An asparagine sits in a short turn between two strands on the surface of an N-acetyltransferase from Eubacteriales. The turn, the end of a neighbouring helix and a loop near the C-terminus form the site addressed here by a nanobody. All structures and effects described are computed, and none rests on a binding measurement.

The target sequence, which may be a single domain of the protein, is: MEWNVEENRLYSQEENGELIAEATFERKENGDININHVYVNPKMRGQSLADKTMKAMVDYLREEGCKATATCTYADSWFDKNKELCKDILSKYKEM

The starting nanobody, numbered sequentially and not by an antibody scheme, is: EVQLVESGGGLVQAGGSLRLSCVASGIIVDKYAMAWYRQPPGNERDWVATISRVTIRYADSVKGRFTVSRDNAKNTLYLQMNSLEPEDTATYYCWDNQYEIWGQGTLVTVSS

Predicted structure:
């Protein structure tokens, strides 16, 4: 899958422009990135697309030198499950 | 071993300029997000500016007057402060996102 990054979103789409998956986020004052939504196209569920979206976000965070918080329920749970692998990019400061 | 040291603070008249430096040890200045904060006397620490690899952001109160930059060769974060106002009086701190640490701070006093 190819991932595209904009100011407040990371997404993948088909050649015809149909959205496959997306994470949206906001940039916090301390430099952290808060993931606030994960979308997966309903027609494509069951392909681990939400998991692939989170892995793409982790790669992006590492490239940019940013840490993450999550208000998105899926992303928050995903980070809890993957806490050891993500220690380098998980922020201590949810409120900053 | 990891340390941030701010300098360049001092007394300046309103309308004046100062350049603050934050020299980093044990980190790579241009890889991770870094920020400037300030704490006015008797008040909470306020955000001033953040620089990451792709973005630079400023608090509304300092936009157009302050500029943040990095010098990789000197491993130093800078804050150029122009058109200073008495409300800019504060201790200024740099912040490192990688290790989530603060510097010791440098005092800026702007007199009228």
């Amino acid at each position: 899958m190819e991932w595209n990054v904009e100011e407040n979103r990371l997404y993948s789409q088909e050649e015809n422009g149909e959205l496959i998956a997306e994470a949206t986020f906001e940039r916090k004052e301390n430099g952290d990135i808060n993931i606030n939504h994960v979308y997966v196209n309903p027609k494509m569920r069951g392909q681990s697309l939400a998991d692939k979206t989170m892995k793409a976000m982790v790669d992006y965070l590492r490239e940019e030198g940013c840490k993450a918080t999550a208000t998105c329920t899926y992303a928050d749970s995903w980070f809890d499950k993957n806490k050891e692998l993500c220690k380098d990019i998980l922020s201590k400061y949810k409120e900053m | 071993e990891v340390q941030l040291v701010e300098s360049g603070g001092g007394l300046v008249q309103a309308g004046g300029s100062l350049r603050l430096s934050c020299v980093a040890s044990g980190i790579i200045v241009d890889k991770y997000a870094m920020a400037w904060y300030r704490q006015p006397p008797g008040n909470e620490r306020d955000w001033v500016a953040t620089i990451s690899r792709v973005t630079i952001r400023y608090a509304d109160s300092v936009k157009g007057r302050f500029t943040v930059s990095r010098d990789n060769a000197k491993n130093t974060l800078y804050l150029q402060m122009n058109s200073l106002e008495p409300e800019d009086t504060a201790t200024y701190y740099c912040w490192d996102n990688q290790y989530e640490i603060w510097g010791q701070g440098t005092l800026v006093t702007v007199s009228s």

In the starting model, the target's turn, Glu29 to Gly31, lies against the nanobody's Trp47, Thr50, Trp95 and Asn97. Arg53 of CDR2 meets the helix at target Glu63 and Glu64, while CDR1 rests on target Gly65. Glu100 of CDR3 reaches target Lys92 and Tyr93. Each mutant is compared with the parent sequence, meaning the best design up to that point.

Thr55→Ile alters a CDR2 residue that only grazes target Arg27. The mutant is predicted to bind worse, and no reliable pose emerges for it. Isoleucine keeps the branched shape of threonine but lacks its hydroxyl, which may matter beside a charged surface, although so light a contact does not explain the loss.

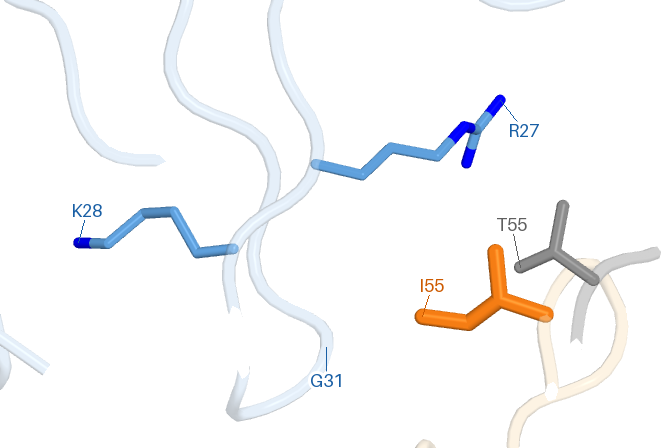
Thr55→Ile near target Arg27, Lys28 and Gly31, with the old side chain gray, the new one orange and target residues blue. Dashes in these pictures mark polar contacts in a single prediction; the discussion ignores those that don't recur across predictions.

Glu100→Asp shortens a side chain that hydrogen bonds to the backbone of target Lys92 and lies against Lys92 and Tyr93. Predicted binding is worse, and the nanobody cannot be placed with confidence. Since the charge is unchanged, the likely problem is reach: aspartate holds its carboxylate one methylene closer to the main chain.

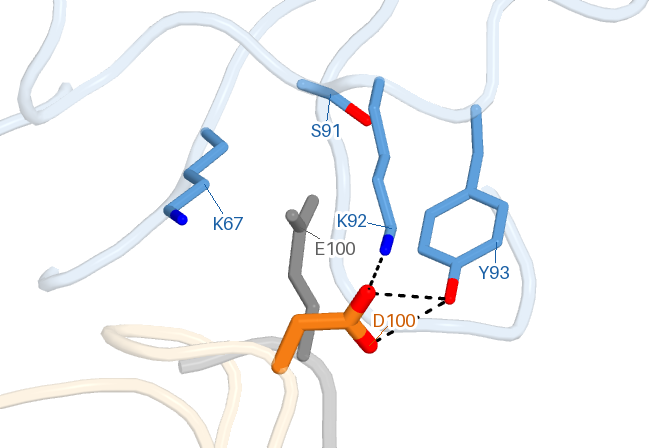
Glu100→Asp beside target Lys67, Ser91, Lys92 and Tyr93.

Thr50→Arg/Trp95→Asn changes two residues facing the target's turn, where Thr50 hydrogen bonds to the backbone of Glu29 and Trp95 rests on Asn30. This mutant is predicted to bind worse and has no dependable pose. A long arginine may crowd the turn, and asparagine offers far less surface than an indole ring, but the two effects cannot be separated.

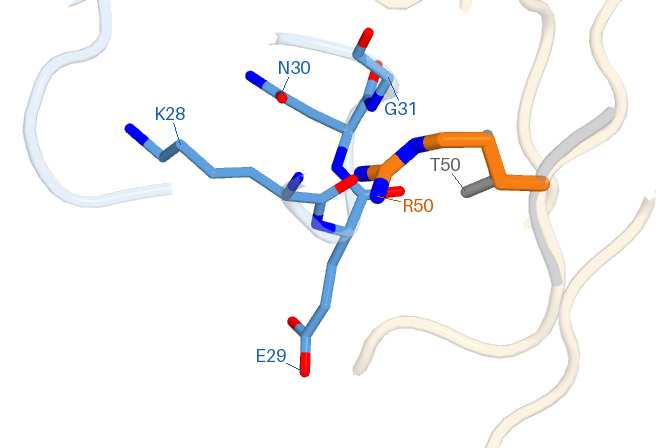
Thr50→Arg, laid onto the parent's pose, with target Lys28, Glu29, Asn30 and Gly31.

Trp95→Asn/Asn97→Leu combines the same tryptophan replacement with one at Asn97, which hydrogen bonds to target Asp32 and to the backbone of target Asn30. The prediction is for worse binding, with the docking left uncertain. Leucine resembles asparagine in size but has no polar group, so the pair probably costs the turn both its aromatic cover and a hydrogen-bonding partner.

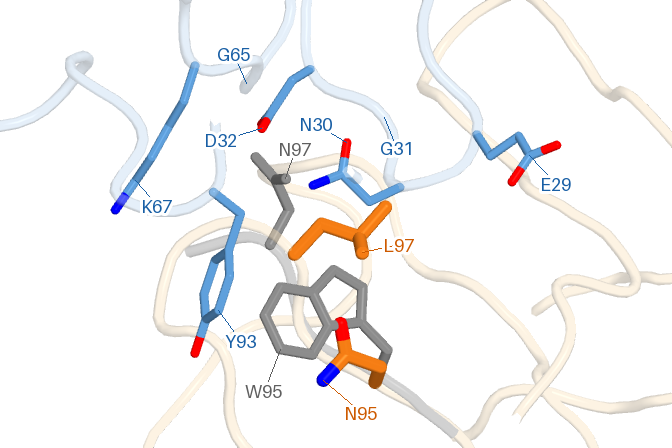
Trp95→Asn/Asn97→Leu, laid onto the parent's pose, around target Asn30, Gly31, Asp32 and Tyr93.

Asn97→Ser replaces that same partner of target Asn30 and Asp32 on its own, with a smaller polar residue. It too is predicted to bind worse, and its position on the target is unresolved. Polarity alone appears insufficient here, perhaps because a short hydroxyl cannot reproduce the reach and geometry of the amide.

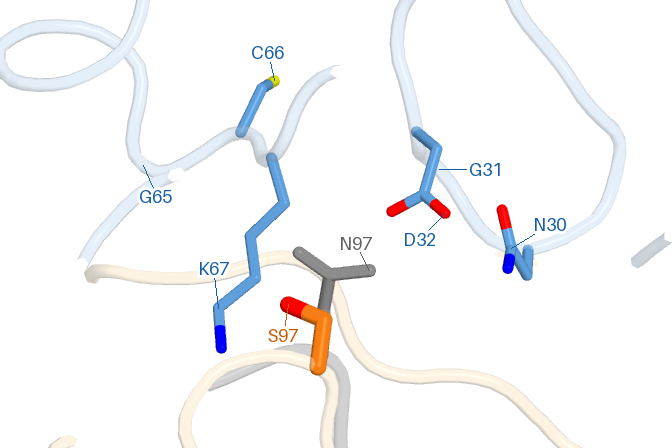
Asn97→Ser with target Asn30, Gly31 and Asp32 nearby.

Val54→His acts on a CDR2 residue in only marginal contact with target Glu64. The mutant is predicted to bind far better and becomes the parent sequence. His54 lies against target Glu63 and hydrogen bonds to Glu64 through both its side chain and its backbone.

The surrounding loop also engages target Glu64: Ser52 packs against it, and the backbones of Arg53 and Thr55 hydrogen bond to it. Arg53 gives up its bond to the Glu63 backbone, and nanobody Trp102 leaves target Met96. The gain plausibly comes from putting a hydrogen-bond donor next to a carboxylate, which lets CDR2 close around it.

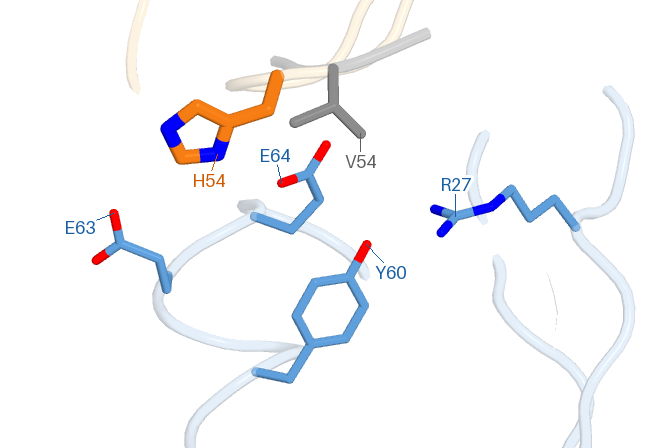
Val54→His beside target Arg27, Tyr60, Glu63 and Glu64.

Trp95→Gln removes the ring that rests on target Asn30, this time with no accompanying replacement. Binding is predicted to be far worse, and no credible pose remains. The tryptophan evidently matters in its own right, probably as a broad, rigid surface for the turn that a flexible amide cannot supply.

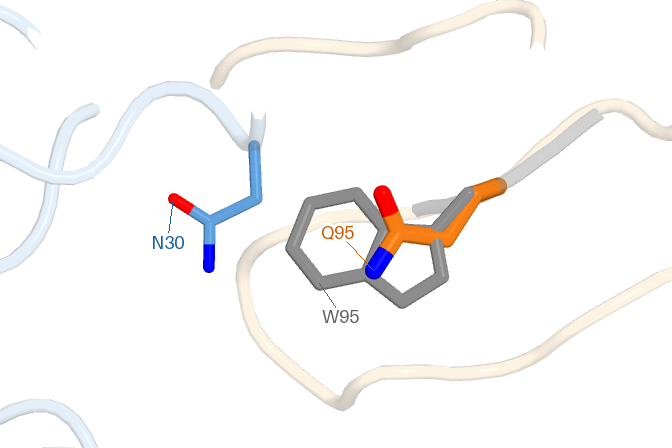
Trp95→Gln, laid onto the parent's pose, next to target Asn30.

Ser52→Thr adds a methyl group to a residue that hydrogen bonds to target Glu64 and packs against it. Predicted binding is essentially unchanged, and the parent sequence keeps serine. Thr52 preserves the hydrogen bond and touches target Cys66, but neighbouring Thr55 loses its backbone and side-chain bonds to Glu64. The added packing and the lost bonds may roughly cancel.

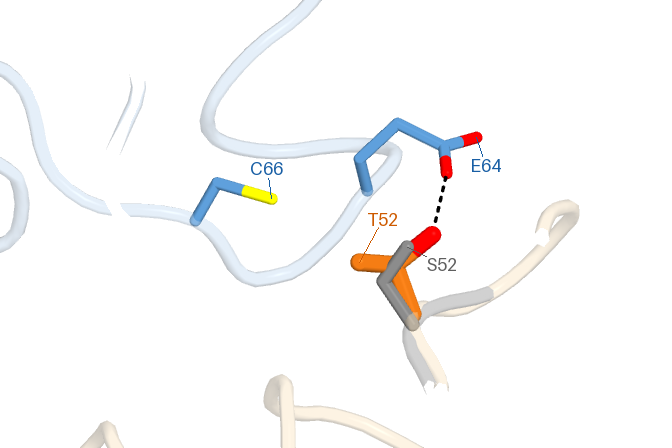
Ser52→Thr with target Glu64 and Cys66.

Arg57→Tyr replaces a CDR2 side chain that lies along target Arg27 and hydrogen bonds to the backbone of target Lys28. This mutant is predicted to bind better, and the replacement is carried forward. Tyr57 keeps the hydrogen bond and packs against both Arg27 and Lys28. Nanobody Thr55 now settles on Arg27 as well, and Glu100 is no longer close to the like charge of target Asp32. A neutral ring with a hydroxyl probably suits this basic strand better than another positive charge does.

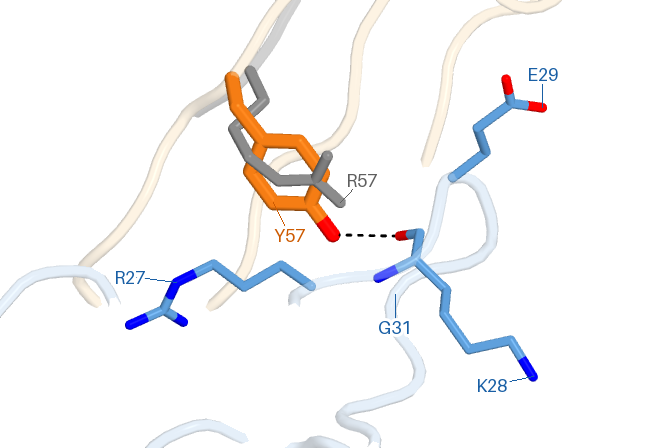
Arg57→Tyr against target Arg27, Lys28, Glu29 and Gly31.

Tyr32→Glu/Tyr57→Phe alters a CDR1 residue that just brushes target Gly65 and removes the hydroxyl with which Tyr57 bonds to the Lys28 backbone. The pair is predicted to bind worse. Glu32 remains peripheral, while Phe57 keeps the packing on target Arg27 and Lys28 but cannot form the hydrogen bond. New contacts from nanobody Ala33 to target Cys66, and from Trp95 to target Asn30 and Tyr93, do not make up the difference. The missing hydroxyl is a plausible cause, though the new charge in CDR1 may contribute.

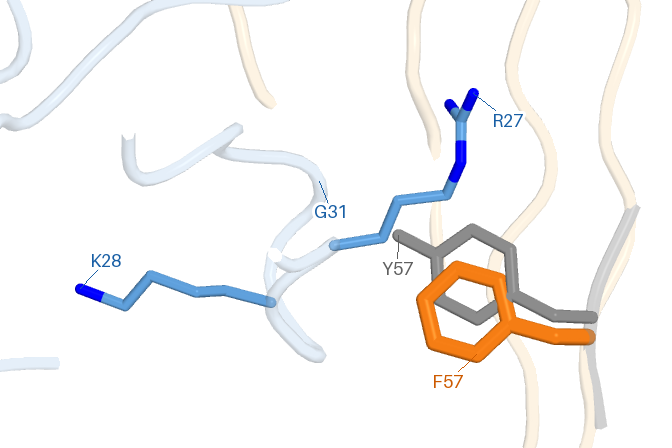
Tyr57→Phe beside target Arg27, Lys28 and Gly31.

Ala33→Pro/Gln98→Glu involves two residues that bind through their main chains, Ala33 to the backbone of target Gly65 and Gln98 to target Lys67. The mutant is predicted to bind better, and both replacements enter the parent sequence. Pro33 packs against target Gly31, and Glu98 has no persistent contact. Both earlier hydrogen bonds disappear, as do those from Trp47 to the target's Glu29 backbone and from Asn97 to target Asp32, along with the packing of Ser52 on Glu64.

These contacts do not readily explain the gain. Proline may stiffen CDR1 and fit closely against the glycine, or glutamate may benefit from nearby target lysines, but neither replacement is tested alone.

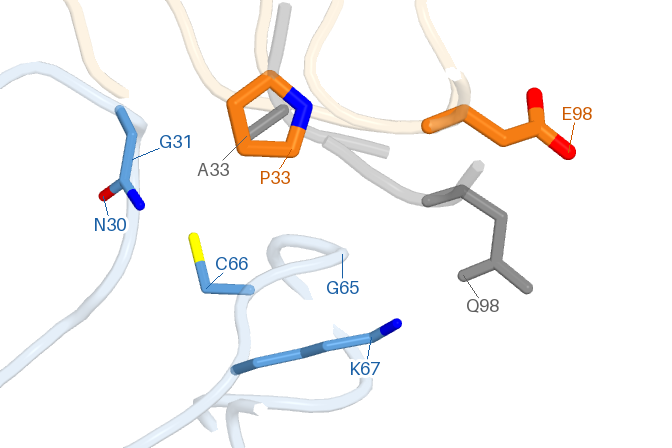
Ala33→Pro/Gln98→Glu among target Asn30, Gly31, Gly65, Cys66 and Lys67.

Glu100→Leu replaces a residue that, in the current parent, forms a salt bridge with target Lys92 and both hydrogen bonds to and packs on Tyr93. Worse binding is predicted. Leu100 retains only the packing against Tyr93, which suggests that nonpolar contact is no substitute for a carboxylate able to reach the lysine.

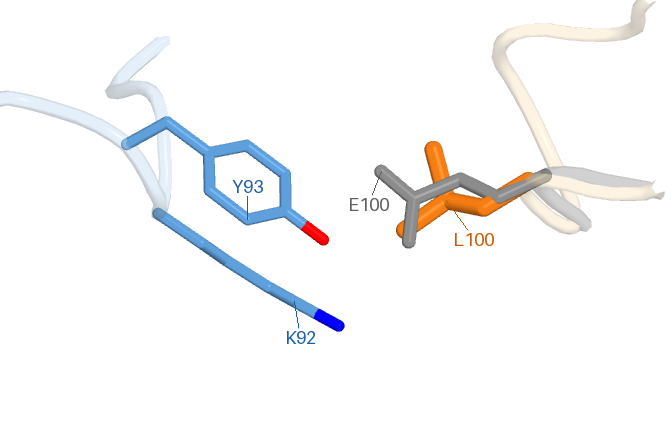
Glu100→Leu with target Lys92 and Tyr93.

Pro33→Gln puts a longer, flexible side chain where proline touches target Gly31. The mutant is predicted to bind far worse and lacks a trustworthy pose. Because glycine has no side chain, the nanobody approaches the target's backbone closely here, and there may be little room for glutamine. Loss of proline's rigidity could add to the cost.

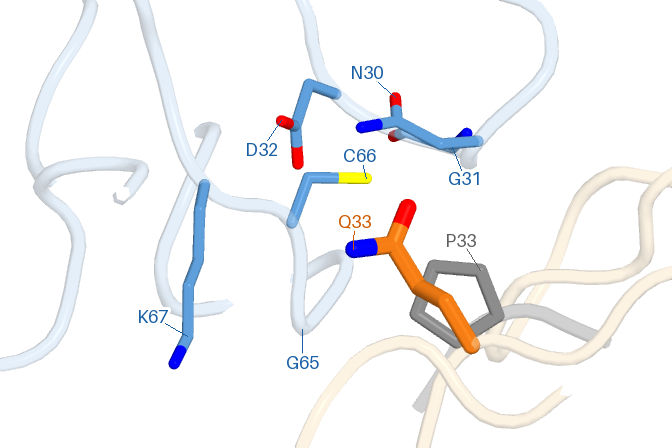
Pro33→Gln near target Asn30, Gly31, Asp32, Gly65 and Cys66.

Ser52→Glu/Tyr57→Ile changes the serine bonded to target Glu64 and the tyrosine that covers target Arg27 and Lys28. Predicted binding is far worse, with no settled pose. Glu52 would bring a negative charge up to the target's glutamate, and Ile57 could not hydrogen bond to the Lys28 backbone. Either or both could be responsible.

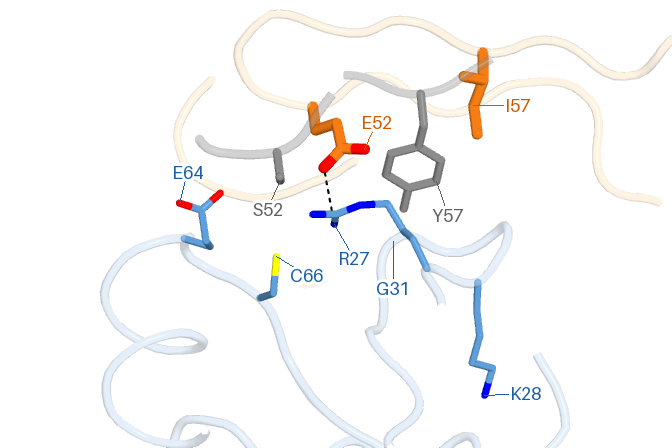
Ser52→Glu/Tyr57→Ile with target Arg27, Lys28, Glu64 and Cys66.

Glu100→Tyr substitutes an aromatic ring for the carboxylate paired with target Lys92 and bonded to Tyr93. This mutant is predicted to bind far worse. Tyr100 packs against both residues but makes neither polar interaction, and added hydrogen bonds from Arg53 to the target's Arg62 backbone and from Asn97 to target Asp32 do not compensate. Taken with aspartate and leucine, the result suggests that this position needs both the charge and the length of glutamate.

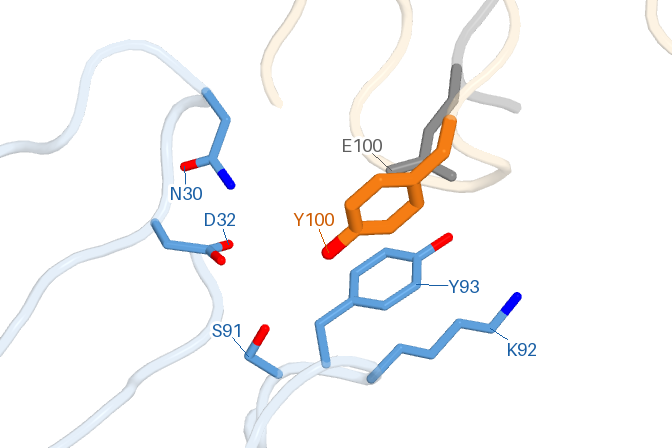
Glu100→Tyr beside target Asn30, Asp32, Lys92 and Tyr93.

Pro33→Ser/Tyr57→Arg removes the proline on target Gly31 and the ring on target Arg27 and Lys28. The prediction is for far worse binding. Ser33 hydrogen bonds to the backbone of target Gly65, and Arg57 keeps the bond to Lys28 but packs only on Arg27. Nanobody Tyr32 gains contacts with target Lys67 and Asp88, and Trp47 regains its bond to Glu29.

Against these gains, Ser52 loses target Glu64, Thr55 leaves Arg27, and Asn97 loses the Asn30 backbone. The new bonds seem to be worth less than those they displace. Arginine has already fared worse than tyrosine at position 57, but the share of each replacement in this loss is unknown.

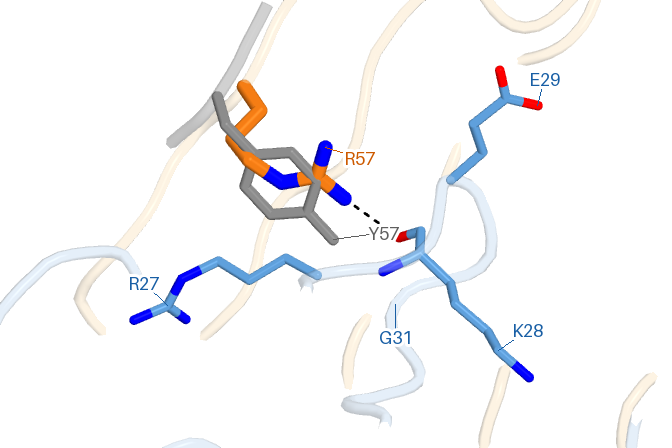
Tyr57→Arg against target Arg27, Lys28, Glu29 and Gly31.

His54→Asn exchanges the ring that packs on target Glu63 and Glu64, and hydrogen bonds to the latter, for an amide. The mutant is predicted to bind about as well as the parent sequence, which retains histidine. Asn54 loses the Glu63 contact but keeps the packing and the side-chain and backbone bonds to Glu64. Hydrogen bonding to Glu64, which valine's side chain cannot offer, thus seems more important than the ring itself.

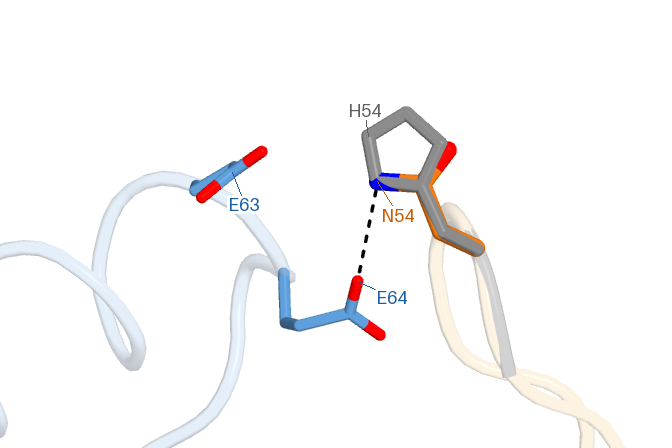
His54→Asn with target Glu63 and Glu64.

The best design overall carries Ala33→Pro/Val54→His/Arg57→Tyr/Gln98→Glu. It is predicted to bind far better than the starting nanobody, and its interface is modelled with confidence.

Its sequence is: EVQLVESGGGLVQAGGSLRLSCVASGIIVDKYPMAWYRQPPGNERDWVATISRHTIYYADSVKGRFTVSRDNAKNTLYLQMNSLEPEDTATYYCWDNEYEIWGQGTLVTVSS

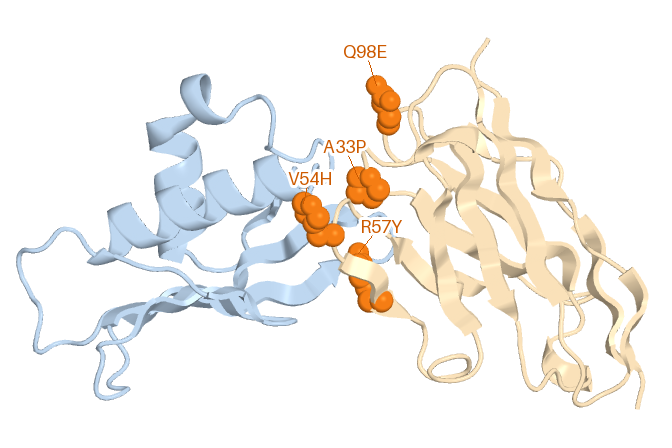
The final complex, with the target pale blue, the nanobody pale orange and the side chains that differ from the start as orange spheres.

The predictions favor a binder that surrounds target Glu64 with hydrogen-bond donors: histidine or asparagine at position 54, serine or threonine at 52, and threonine at 55, assisted by the CDR2 backbone. The basic strand at target Arg27 and Lys28 is best served by tyrosine at 57, which supplies both a ring and a hydroxyl. The target's turn favors tryptophan at 95 and asparagine at 97 against Asn30, with Trp47 and Thr50 beside Glu29. A compact proline at 33 suits target Gly31, although its advantage over alanine appears only together with Glu98. Target Lys92 and Tyr93 call for glutamate at 100.

The same predictions argue against small polar substitutes for Trp95, a shorter or uncharged residue at 100, serine at 97, isoleucine at 55 and a long side chain at 33. With less certainty, since the evidence comes from paired replacements, they also disfavor an acid facing target Glu64 and the loss of the hydroxyl at 57.